Engineer: The binder covers a mostly helical surface of a phage tail protein from Edwardsiella piscicida, where nonpolar side chains lie among charged and polar ones.

The target is MLYKELLLKPNSSPITIDAFGQKVTIRRLTAMELMEYNNSIDAEKGNAQALSELGVNLFLSALVHRDGSKPSPKELPTAAQVLSCQAQADILQAVTDVQRHSYGTLEEAKKN

The starting 75-residue minibinder is MKLKISKKTKEKLLKIFKEVKKEAKELIKEGNVEIAKGYLKQLKNLADIIYYVTGDGKELFEEVDEVKELLKAAQ

This is the structural model for those sequences.
Amino acid sequence: MLYKELLLKPNSSPITIDAFGQKVTIRRLTAMELMEYNNSIDAEKGNAQALSELGVNLFLSALVHRDGSKPSPKELPTAAQVLSCQAQADILQAVTDVQRHSYGTLEEAKKN
Amino acid sequence: MKLKISKKTKEKLLKIFKEVKKEAKELIKEGNVEIAKGYLKQLKNLADIIYYVTGDGKELFEEVDEVKELLKAAQ
């Protein structure tokens, strides 16, 4: 198998977390996805609604089934729906949990 | 739009920031520089979100700068 094929296989690393009082499964985001989120936050400074929607969309994009397969768009709420139903602190916690899993947790770092 | 945020909700948001900051500083202390760079990005985003969504927490940007300087010194 070529390096091009081997190195482009995603390592989604699904884990189960608690978000919004529910057990959900999240994958690791790619470096590009994290970079695009960081750039979008920088671009939307001063726009509270846009900042909140970016966070919810990041979390929703990380959701997978327990087997790592992607949910269909029909299975997911919109960012506006989540914002209308969930507290900002719970949203920020969920976004933070996705980022920790993607960058690496403190526990994982200590083992290496 | 700015969301109306209760004092209790603001305290929860600040607690999230403080926990990520503590973890970032421990990663730096342990020599885990590349992971700590990611945590610095998280802290910048948290400070921006908390400040622009709540209208409060301007001091958090100084705390982000503190971690940034610690990370620079560790490299």

How do they meet?

Analyst: The binder's first helix runs along the target from Gln88 to Lys110. Its second helix shares that stretch and also reaches target residues from Asn38 to Leu51. Every structure and binding effect here is inferred by computation, not measured.

Engineer: What does N45K+Y52F do to the binder?

Analyst: It is predicted to impair binding severely. Lys45 hydrogen-bonds to target Tyr37, whereas Asn45 bonds to Asn38. Phe52 gives up the tyrosine's contacts with target Lys45, Gly46 and Leu51 for Ala48. The binder shifts, and its Glu26 and Leu27 leave target Leu106. Either change could be responsible.

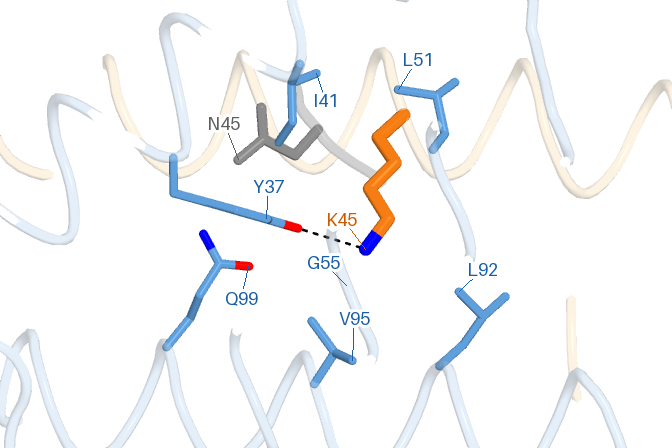
N45K near target Tyr37, Ile41 and Leu51, with the old side chain gray, the new one orange and target residues blue. The close-ups each come from a single predicted structure, whose polar contacts are dashed; the discussion ignores those that don't recur across predictions.

Engineer: And E26D+I35F+I49K?

Analyst: That design is predicted to destabilize the complex greatly, and no reliable pose emerges. Originally, Glu26 pairs with target Lys110, Ile35 meets target Ala109, and Ile49 lies against target Ile41 and Leu92. A charge between those nonpolar residues could be costly, but that is a guess.

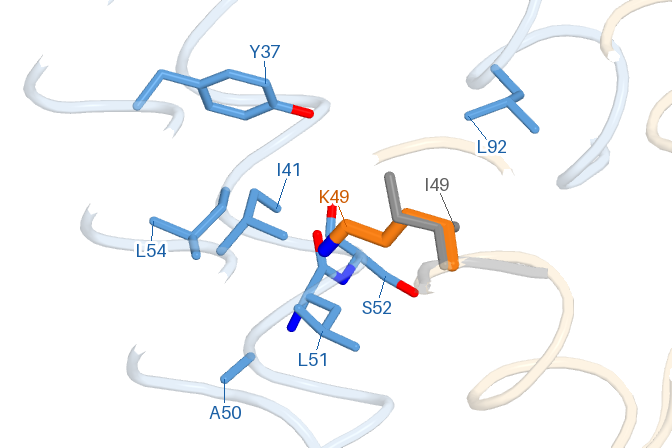
I49K, laid onto the earlier design's pose, near target Ile41, Leu51 and Leu92.

Engineer: How does K2E+I16A+Y52H fare?

Analyst: Binding is predicted to be badly impaired, again with an uncertain pose. Binder Lys2 has no steady partner, but alanine is probably too short to replace Ile16 against target Leu92, Gln93 and Thr96. His52 also replaces an interface side chain, so the blame stays unassigned.

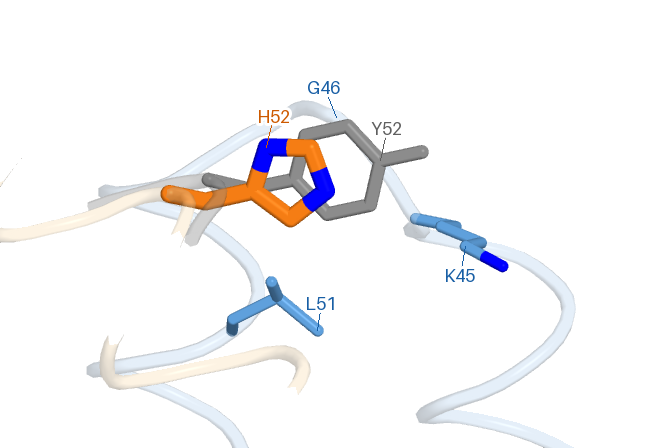
Y52H beside target Lys45, Gly46 and Leu51.

Engineer: What about E26R alone?

Analyst: It is predicted to destabilize the complex sharply. Glu26 rests against target Leu106 and forms a salt bridge with Lys110, while arginine only grazes target Glu108 and Asn112. The binder shifts, and its Leu27 loses Leu106 too. Reversing the charge near a lysine plausibly dislodges this end.

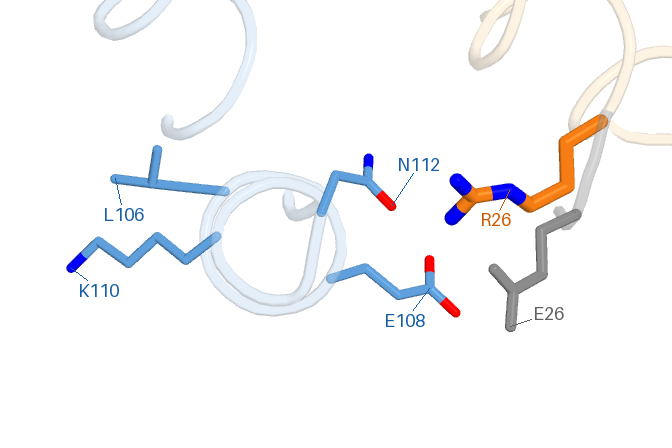
E26R with target Leu106, Glu108, Lys110 and Asn112.

Engineer: Next is T9D+Y39H.

Analyst: This pair is predicted to improve binding and becomes the running best. Asp9, like the threonine, only brushes target Ala89. His39 keeps the tyrosine's hydrogen bond to the target's Gly104 backbone but drops its packing against Arg100 and Tyr103. Binder Glu23 gains contact with target Leu106, including a backbone hydrogen bond. The smaller ring may let this region settle, though neither change is tested alone.

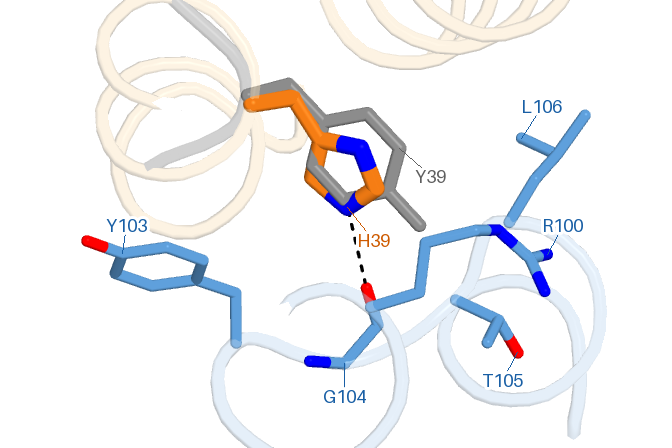
Y39H near target Arg100, Tyr103 and Gly104.

Engineer: With those carried forward, what does K12Y+E23D do?

Analyst: It is predicted to impair binding heavily. Tyr12 keeps the lysine's contact with target Ala89 and adds a hydrogen bond to Gln93. Asp23 still touches target Leu106, but loses both the bond to its backbone and the salt bridge to Arg100. Aspartate has the same charge as glutamate but apparently lacks the reach.

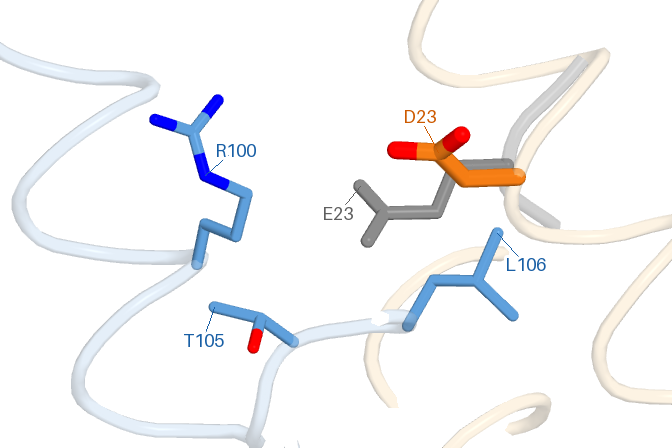
E23D with target Arg100, Thr105 and Leu106.

Engineer: And E26L+I49L?

Analyst: Together they are predicted to destabilize the complex. Leu26 still meets target Leu106, though without the glutamate's charge. Leu49 leaves target Ile41 and Leu92 for Leu51. Side-chain branching may matter here, although the change at 26 could also contribute.

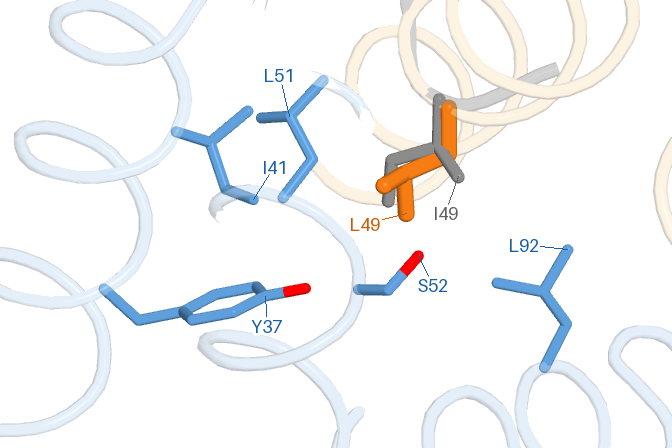
I49L among target Ile41, Leu51 and Leu92.

Engineer: What comes of Q42I?

Analyst: This change is predicted to stabilize the complex, giving a new running best. Gln42 touches target Gln99 and hydrogen-bonds to the Thr96 backbone. Isoleucine gives up that bond but nestles against target Gln99, Arg100 and Tyr103, while binder Asn45 gains a hydrogen bond to Gln99. Those polar residues have carbon-rich stems or rings, which probably suit a nonpolar partner.

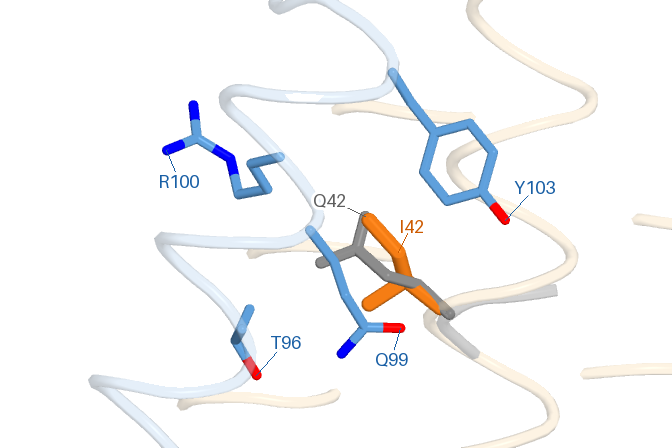
Q42I near target Thr96, Gln99, Arg100 and Tyr103.

Engineer: On top of that, E23Q+H39Y?

Analyst: Predicted binding is essentially unchanged, so the running best stays. Gln23 replaces the salt bridge to target Arg100 with a hydrogen bond and loses Leu106. His39 makes only light contact by now, whereas Tyr39 leans on Arg100 and bonds to the target's Gly104 backbone. The gains may offset the losses.

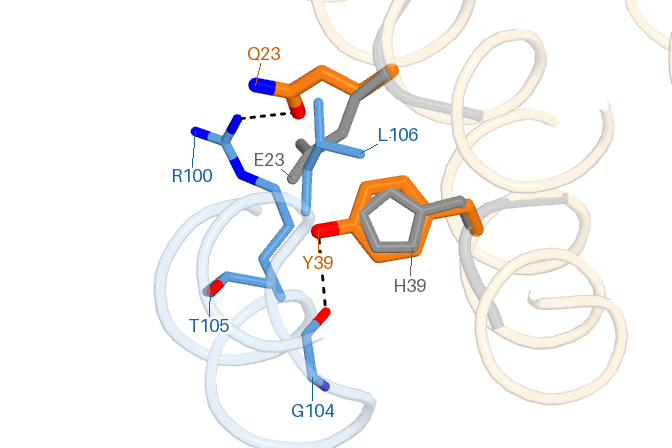
H39Y and E23Q with target Arg100, Gly104 and Leu106.

Engineer: How about E23Y+N45F+Y52W?

Analyst: The complex is predicted to be strongly destabilized. Tyr23 touches target Arg100 and Leu106 without the glutamate's polar bonds. Phe45 reaches target Leu51, Leu92 and Val95 but sacrifices hydrogen bonds to Asn38 and Gln99. Trp52 loses target Lys45 and Leu51. The added bulk seems a poor trade, though no single change can be blamed.

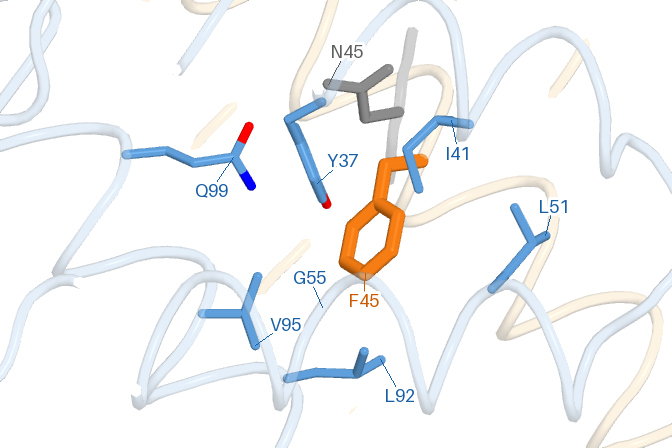
N45F among target Ile41, Leu51, Leu92, Val95 and Gln99.

Engineer: What does G38A do?

Analyst: It is predicted to impair binding greatly. Gly38 just skims target Tyr103, and alanine presses against it. Meanwhile binder Lys41 loses Tyr103, binder Ile35 loses target Gly104, and binder Glu23 loses its bond to the target's Leu106 backbone. Even a methyl group appears to wedge the surfaces apart.

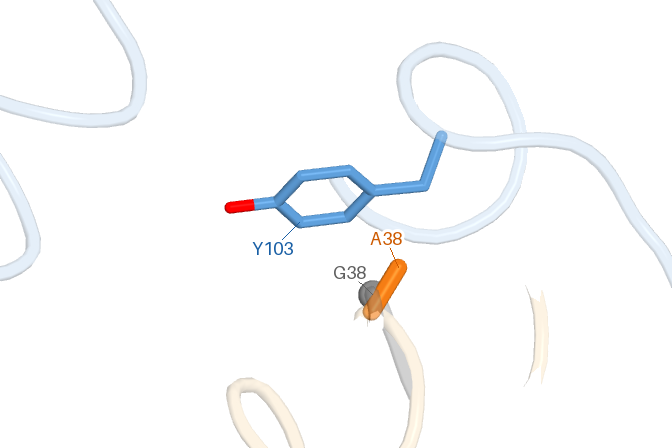
G38A beside target Tyr103.

Engineer: And L27H?

Analyst: That is predicted to impair binding. Leu27 sits against target Leu106, whereas histidine finds no steady partner. The same neighboring contacts vanish as with G38A, suggesting that this polar ring fits poorly and unsettles its surroundings.

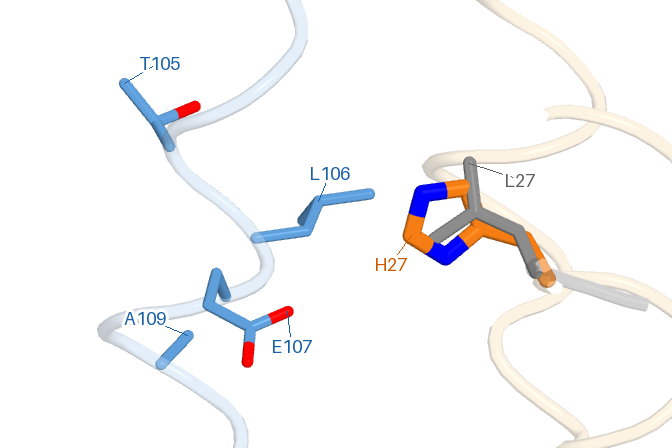
L27H near target Thr105, Leu106 and Ala109.

Engineer: What happens with E23K+E26Y+K44R?

Analyst: This design is predicted to destabilize the complex. Lys23 puts a positive charge beside target Arg100, where glutamate forms a salt bridge. Tyr26 keeps contact with target Leu106, and Arg44 loses the lysine's salt bridge to target Asp42. Repulsion and lost charge pairs are plausible causes, but they cannot be separated.

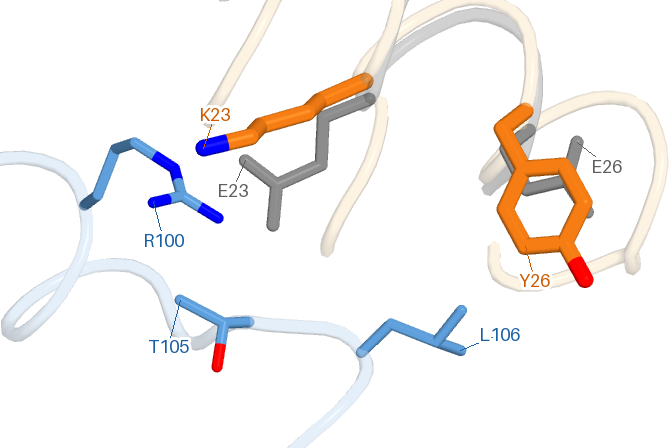
E23K and E26Y with target Arg100 and Leu106.

Engineer: Then L27S+Y52E?

Analyst: It is predicted to leave binding about the same and is not kept. Ser27 hardly reaches target Leu106, but binder Asn32 and Ile35 now contact it, perhaps covering for the missing leucine. Glu52 loses the tyrosine's contact with target Lys45, keeps Gly46 and Leu51, and adds Ala48 and a hydrogen bond to the Gly46 backbone.

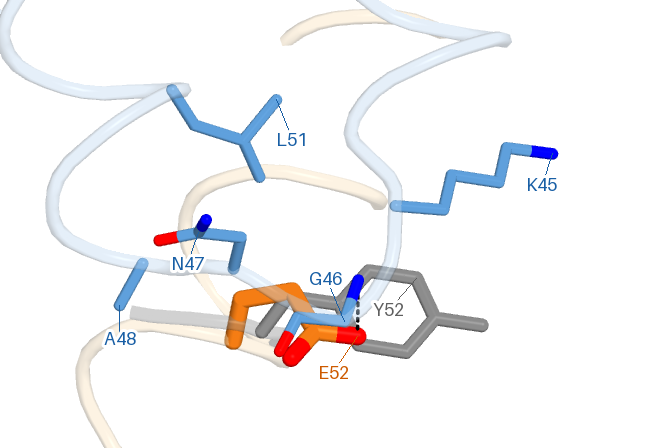
Y52E near target Lys45, Gly46, Ala48 and Leu51.

Engineer: And I35S+Y52D?

Analyst: Predicted stability hardly moves, and the running best stands. Ser35 swaps the isoleucine's packing against target Gly104 for hydrogen bonds to the Tyr103 and Gly104 backbone. Asp52 bonds to the target's Gly46 backbone, as glutamate does. Exposed backbone seems to let polar side chains stand in for nonpolar contact at both sites.

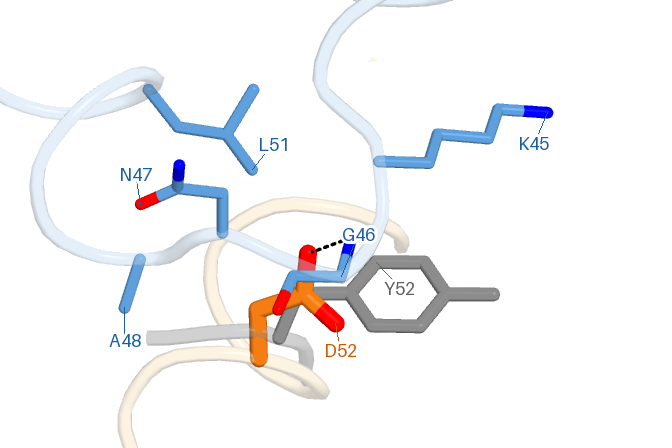
Y52D near target Gly46, Ala48 and Leu51.

Engineer: What does I16Y give?

Analyst: It is predicted to impair binding substantially. Ile16 spans target Leu92, Gln93 and Thr96, but tyrosine retains only Gln93. Binder Leu13 also loses target Gln88, and a new salt bridge from binder Lys12 to target Asp90 does not compensate. The ring is probably too large for this spot.

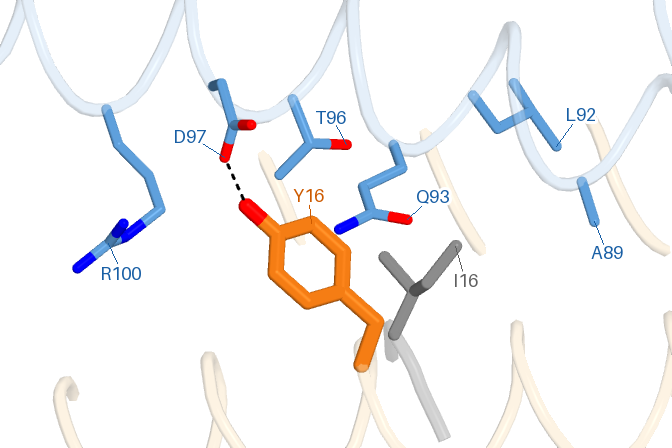
I16Y with target Leu92, Gln93 and Thr96.

Engineer: How does L13M+N32Y+D48I do?

Analyst: It is predicted to improve binding and takes over as the running best. Met13 keeps the leucine's contacts with target Gln88, Ala89 and Leu92. Asn32 touches only target Ala109, while Tyr32 adds Leu106 and a bond to the Ala109 backbone. Ile48 gives up a salt bridge to target Lys45 but still lies against it and Ile41, gains Leu51, and removes a negative charge near target Asp42. Broader packing and less repulsion may both help, so the credit is shared.

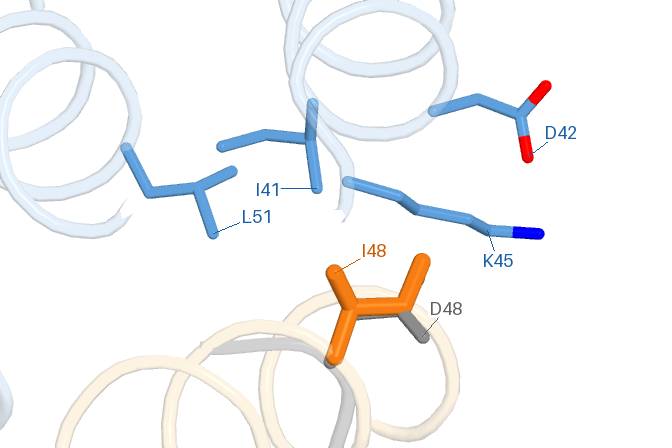
D48I among target Ile41, Asp42, Lys45 and Leu51.

Engineer: From there, K12Y by itself?

Analyst: No real change in binding is predicted, so Lys12 stays. Both side chains rest on target Ala89. This points to E23D as the costly part of the earlier pair, although the surrounding design now differs.

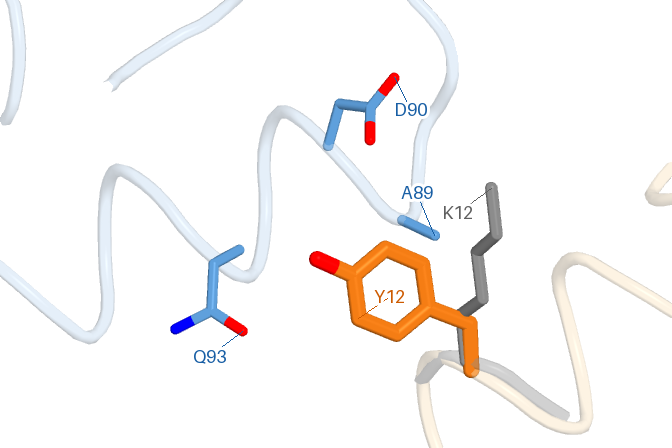
K12Y near target Ala89, Asp90 and Gln93.

Engineer: And D9N+I35V?

Analyst: The complex is predicted to be about as stable, and neither change is kept. Asn9 hydrogen-bonds to the backbone of target Ala89, a residue the aspartate simply touches. Val35 meets target Gly104 as isoleucine does. These similar side chains appear to do much the same work.

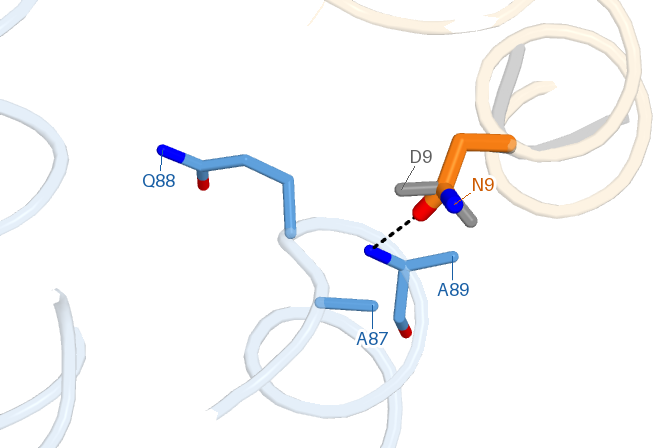
D9N beside target Ala87, Gln88 and Ala89.

Engineer: Which design is best overall?

Analyst: The one carrying T9D+L13M+N32Y+Y39H+Q42I+D48I. It is predicted to improve binding greatly over the start, and its interface is modelled with confidence.

Its sequence is MKLKISKKDKEKMLKIFKEVKKEAKELIKEGYVEIAKGHLKILKNLAIIIYYVTGDGKELFEEVDEVKELLKAAQ

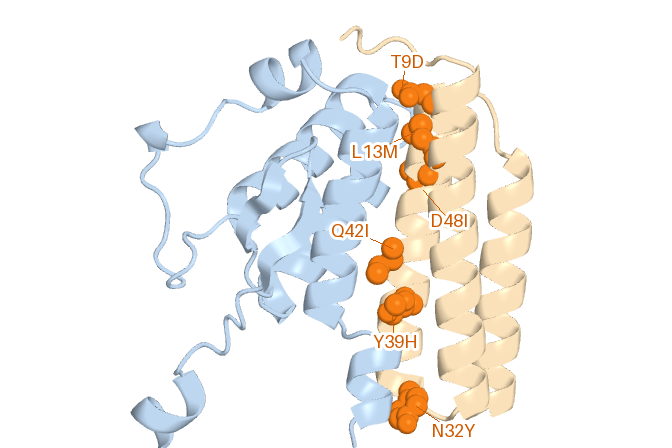
The whole final complex, with the target pale blue, the binder pale orange and side chains that differ from the start as orange spheres.

Engineer: So what does this target want from a binder?

Analyst: The predictions favor aliphatic side chains around target Leu92, supplied by binder Met13, Ile16, Leu46, Ile49 and Ile50. They favor isoleucine at binder position 42, against target Gln99, Arg100 and Tyr103, and glycine at 38, leaving room for that tyrosine. The best design also uses binder Ile48 near target Ile41 and Leu51, and binder Leu27 and Tyr32 around target Leu106, though the changes at 32 and 48 are only assessed in combination.

Among the binder's polar residues, position 23 appears to need enough reach to bond with target Arg100, as glutamate and glutamine do. Asn45 bonds to target Asn38 and Gln99, and Glu26 is worth keeping. Binder positions 9, 12, 35, 39 and 52 accept some alternatives, including acids at 52 that bond to the target's backbone.

The clearest things to avoid in the binder are alanine at 38, tyrosine at 16, arginine at 26 and histidine at 27. With less certainty, the predictions also disfavor aspartate or lysine at 23, bulkier residues at 45, and replacing Ile49.